Client: A phenylalanine in a loop stands out at this site on cfp10A, the 9.5 kDa culture filtrate antigen.

The target sequence is: MPVILVPSSLRRYTAQQAQVTVEGDTVQSVLDSLVDDLPEMRGHLFTANRLRPFVMVFKNGQDIRLLDGLETPVESRDEIRILASIAGG

The starting minibinder is: NNLSRAERERLLRKRLLLRSFRSFEREVMKEGIREAKSGEELARVFREMRDLADEVMEWLEEIN

Computed backbone of the complex, before any changes:
Amino acid sequence: MPVILVPSSLRRYTAQQAQVTVEGDTVQSVLDSLVDDLPEMRGHLFTANRLRPFVMVFKNGQDIRLLDGLETPVESRDEIRILASIAGG
Amino acid sequence: NNLSRAERERLLRKRLLLRSFRSFEREVMKEGIREAKSGEELARVFREMRDLADEVMEWLEEIN
């Protein structure tokens, strides 16, 4: 299962865990699994089923906008880092 | 090139992060400011920018 590096501002929803693991084989499916497991994060990451503009997602240190966006493939040893604002909720 | 492989990788990650943030600034932050139609909307944009900058600074501390 890939590791999700949770932004500091959202760790209130992960019991202060900096990392969580979820199932998924694309960035989209990883993020869907994350917010399904932690529903209070949904409004901070998505609006109208789209990633909020001020959310950045990196796979192994590379911005997914420089890859395939939300369709970027994810493998079990990948690290997915989310940068997000609490104000976006 | 006399840099170690680890040093080259660290420099590359910093450079990619800077490029990502500068592109984000141009494409997302500027657009949010331009489209704000009230002082409240503009304040929200700046709060989101501030929060994101704090997350980037934390990440940069990890890289160093």

Consultant: That is target F54. All structures and binding effects here are computed predictions, not laboratory measurements.

Client: Gain, loss or no change from E55->K in the binder's second helix?

Consultant: A large predicted loss. The glutamate hydrogen-bonds to the backbone of target S8 and S9, and with lysine no reliable pose emerges. A positive charge probably suits this helix start poorly.

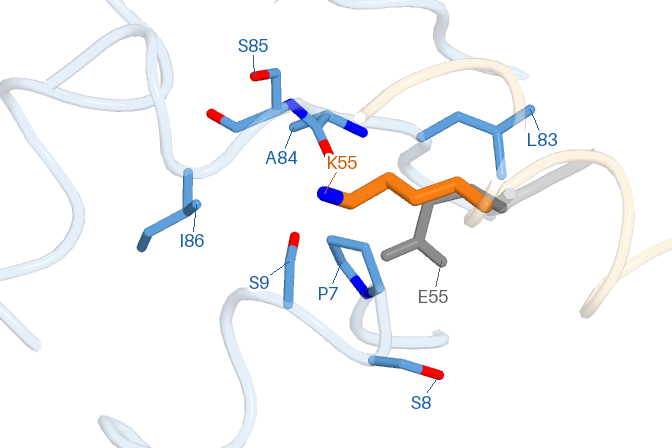
E55->K overlaid on the earlier pose near target S8 and S9, with the old side chain gray, the new orange and target residues blue. Throughout, dashed lines are the polar contacts of just the one model drawn; only those that persist from model to model count as bonds in the text.

Client: Is the R44->T variant predicted to bind better?

Consultant: No, comparably. The second-helix arginine only grazes the target's tail, A87 to G89, so little seems lost when threonine makes no lasting contact.

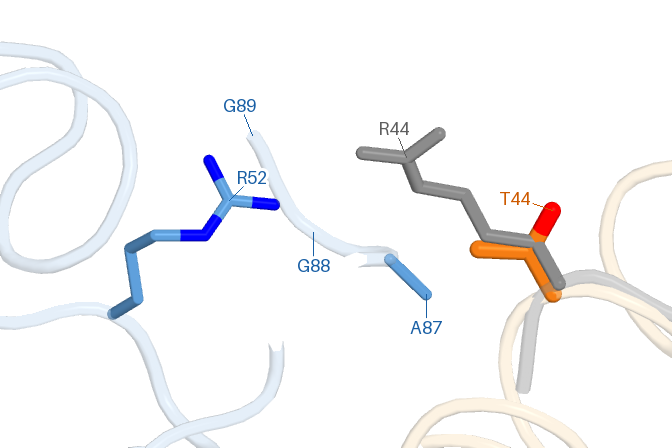
R44->T near target A87, G88 and G89.

Client: Which direction does binding move with E48->W and D51->N?

Consultant: Sharply downward, in the prediction. Binder E48 rests against target F54 and S85, and D51 hydrogen-bonds to S85. The variant cannot be placed confidently. Tryptophan may crowd these loops, but either change could be responsible.

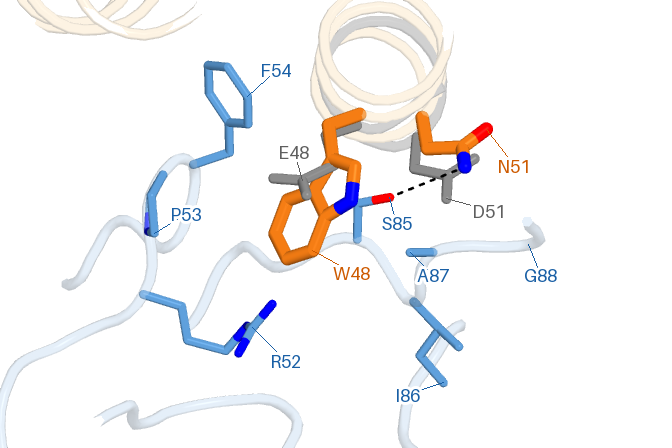
E48->W and D51->N near target F54 and S85.

Client: Does W59->S strengthen the binder's hold?

Consultant: No, predicted binding stays roughly level. Tryptophan covers target F58, G61, R81 and L83, whereas serine hydrogen-bonds to R81. Shifts elsewhere, including a new salt bridge from binder E62 to target R11, may compensate.

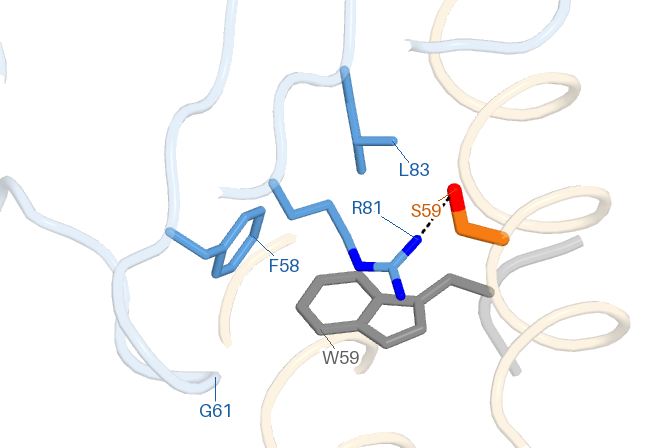
W59->S near target F58, G61, R81 and L83.

Client: Gain, loss or no change from L52->F with E55->Q?

Consultant: A predicted loss, with no dependable pose. The leucine fits against target F54 and L83, where a ring may be too bulky, and glutamine removes the charge beside target S8 and S9. Their effects cannot be separated.

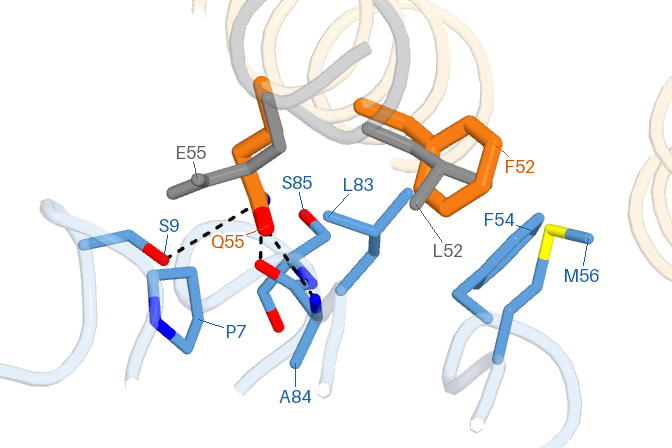
L52->F and E55->Q near target S9, F54 and L83.

Client: Is G32->E predicted to give the better binder?

Consultant: Yes, and it becomes the template for further changes. Glycine makes no steady contact from the first helix, while glutamate lies against target P53 and F54, probably offering its methylene groups to their rings. Binder F21 also meets target M56, and binder S23 hydrogen-bonds to target R65.

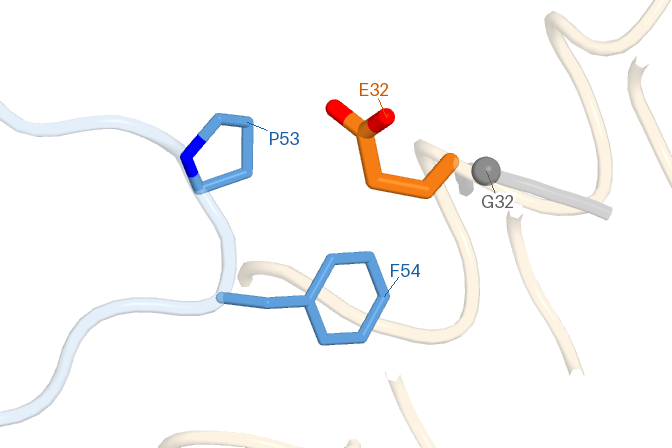
G32->E beside target P53 and F54.

Client: Which way does binding move with E55->I?

Consultant: Nowhere; the prediction stays flat. The hydrogen bonds to target S8 and S9 go, but isoleucine nestles against P7, S9 and L83, and binder E48 gains a salt bridge to target R52. These contacts apparently replace the polar ones. The template keeps E55.

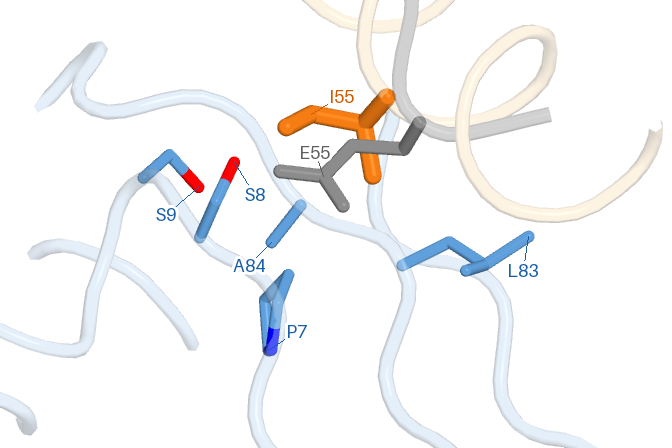
E55->I near target P7, S8, S9 and L83.

Client: Does F21->D tighten the hold?

Consultant: No, modelled binding is much weaker, and the pose is uncertain. The ring touches target M56 in the template, and a charged aspartate is probably costly beside that nonpolar side chain.

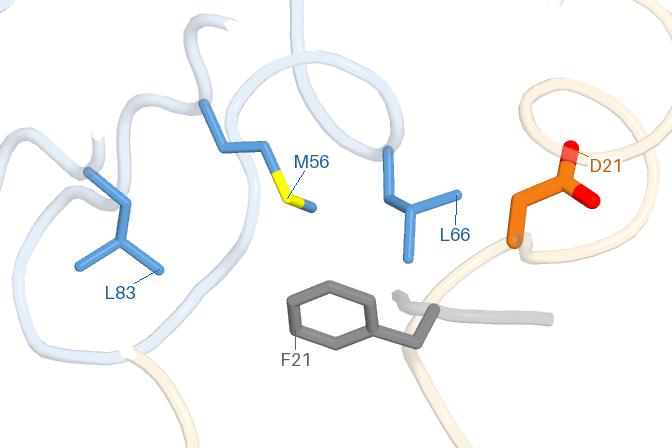
F21->D overlaid on the earlier pose near target M56, L66 and L83.

Client: Gain, loss or no change from L16->R?

Consultant: A predicted gain, which is carried forward. Both side chains merely brush target G61. Elsewhere, binder L52 reaches target A84, while binder S20 loses its hydrogen bond to target D63 and F21 leaves target M56. These contacts do not clearly explain the gain.

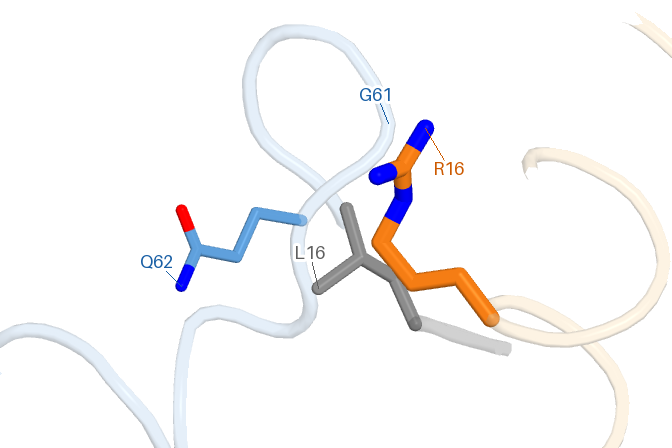
L16->R near target G61 and Q62.

Client: Is the variant with F24->E and L52->G predicted to bind better?

Consultant: No, far worse, with no trustworthy pose. Binder F24 meets target F54, M56 and R65, while binder L52 meets M56, L83 and A84. Together the changes probably strip the hydrophobic centre, and glycine may also loosen the second helix.

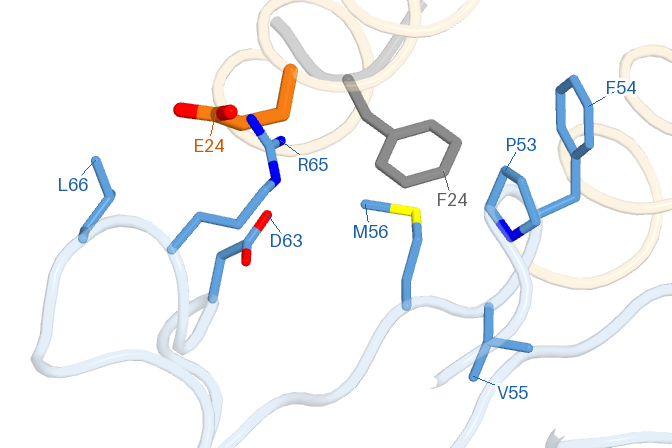
F24->E overlaid on the earlier pose near target F54, M56 and R65.

Client: Where does binding go with V28->T and E41->D?

Consultant: Upward in the prediction, and both join the template. Valine touches target P53, whereas threonine also reaches F54, and binder F24 picks up target V55. Position 41 has no steady contact either way, so threonine is the likelier contributor, though this pair cannot establish that.

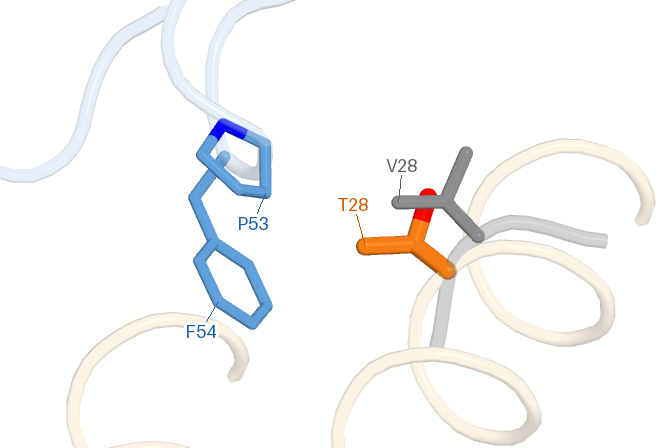
V28->T beside target P53 and F54.

Client: Does S20->T with W59->V strengthen binding?

Consultant: No, it is predicted to weaken. Threonine stays against target F58 and D63, but the backbone hydrogen bond to target R65 disappears. Valine keeps only target R81 from tryptophan's broad footprint. Either loss could matter.

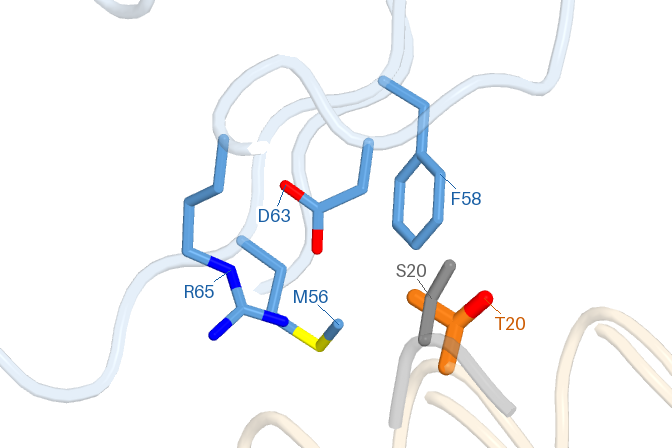
S20->T near target F58, D63 and R65.

Client: Gain, loss or no change from F24->Y and E32->W?

Consultant: A predicted loss. Tyrosine adds hydrogen bonds to the backbone of target F54 and V55, and tryptophan keeps glutamate's partners, P53 and F54. However, binder T28 loses target P53. Crowding by tryptophan or the cost of burying a hydroxyl might outweigh the new bonds.

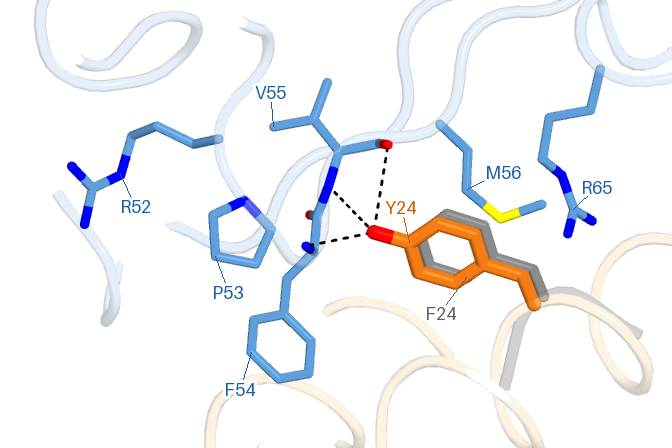
F24->Y near target F54, V55, M56 and R65.

Client: Is T28->V with E32->R predicted to make a better binder?

Consultant: No, a far worse one. Valine retains target F54 but loses P53, and binder L52 slips off F54. Arginine touches the same residues as glutamate, so its charge, near a loop bearing target R52, may be part of the trouble.

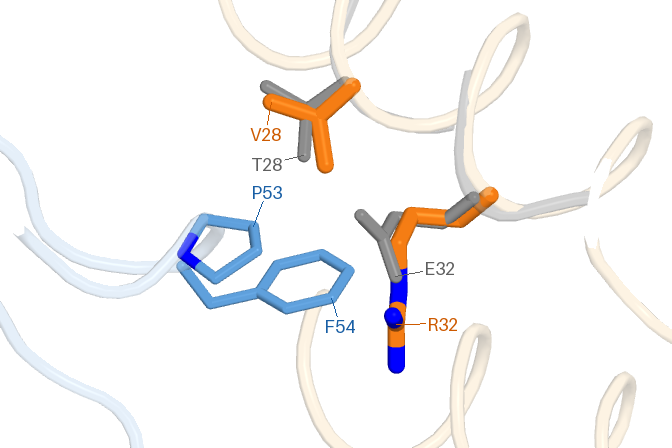
T28->V and E32->R beside target P53 and F54.

Client: Which direction does binding take with S23->E and W59->V?

Consultant: Downward, as modelled. Glutamate gives up serine's hydrogen bond to target R65 and forms no salt bridge in return. Valine again leaves target F58, G61 and L83, and binder S20 loses target D63 and R65. Neither change can be blamed alone.

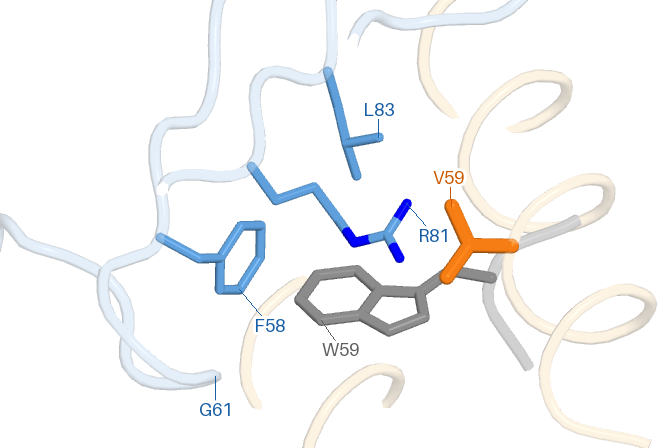
W59->V near target F58, G61, R81 and L83.

Client: Does E58->D improve the grip?

Consultant: No, predicted binding stays about where it is. Both acids hydrogen-bond to target S8, so the shorter reach seems sufficient.

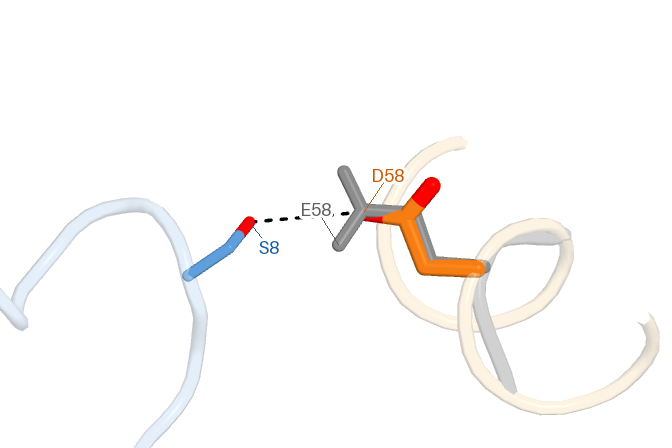
E58->D beside target S8.

Client: Gain, loss or no change from T28->V alone?

Consultant: A predicted loss. Valine still touches target P53 and F54, but binder S23 loses target R65 and binder L52 loses F54. Threonine may help seat the helices. This supports crediting it for the earlier gain, and suggests that E32->R deepens the loss when paired with valine.

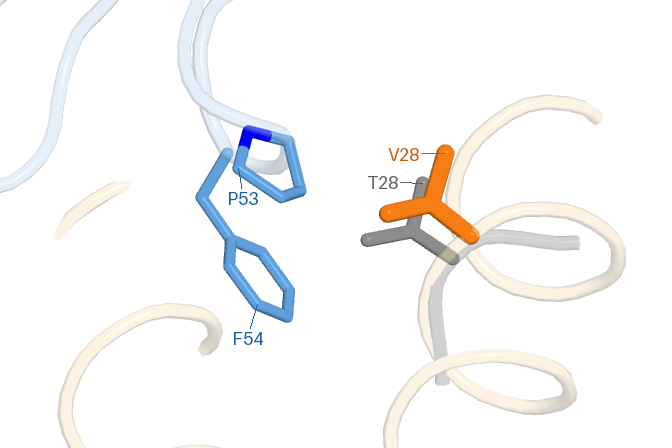
T28->V beside target P53 and F54.

Client: Is the R16->H variant predicted to bind better?

Consultant: No, about equally. Where arginine skims target G61, histidine hydrogen-bonds to the backbone of G61 and D63 and leans on Q62. Binder L52 loses target F54, which may offset that.

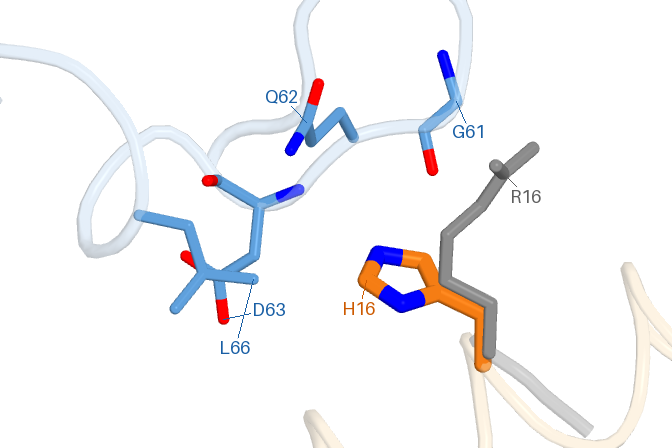
R16->H near target G61, Q62 and D63.

Client: Which design comes out best overall?

Consultant: The template carrying L16->R, V28->T, G32->E and E41->D. It is predicted to bind far better than the start, with a confidently modelled interface.

Its sequence is: NNLSRAERERLLRKRRLLRSFRSFERETMKEEIREAKSGEDLARVFREMRDLADEVMEWLEEIN

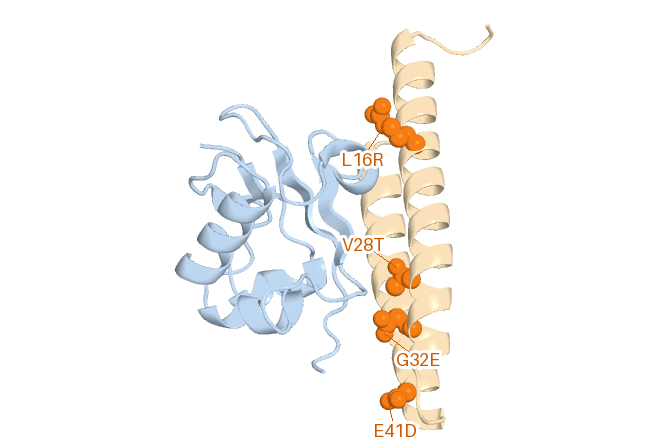
The final complex, with the target pale blue, the binder pale orange and the changed side chains as orange spheres.

Client: So what does this target want from a binder?

Consultant: The predictions favor a hydrophobic centre, with binder F24, M49 and L52 around target F54 and the neighbouring strand residues. They also favor threonine at 28 and glutamate at 32 against target P53 and F54, and arginine or histidine at 16.

On one flank, the small binder residues S20 and S23 hydrogen-bond to target R65. On the other, binder D51 meets target S85, while E55 and E58 engage the target helix at S8. Position 55 also accepts isoleucine, and 58 aspartate. Binder W59 covers target F58 and L83, although serine is tolerated there.

The predictions argue against lysine at 55, aspartate at 21, valine at 28 and probably arginine at 32. From paired changes only, they also caution against stripping positions 24 and 52, adding bulk at 48 or 52, and placing valine at 59. Extra hydrogen bonds alone do not ensure better predicted binding.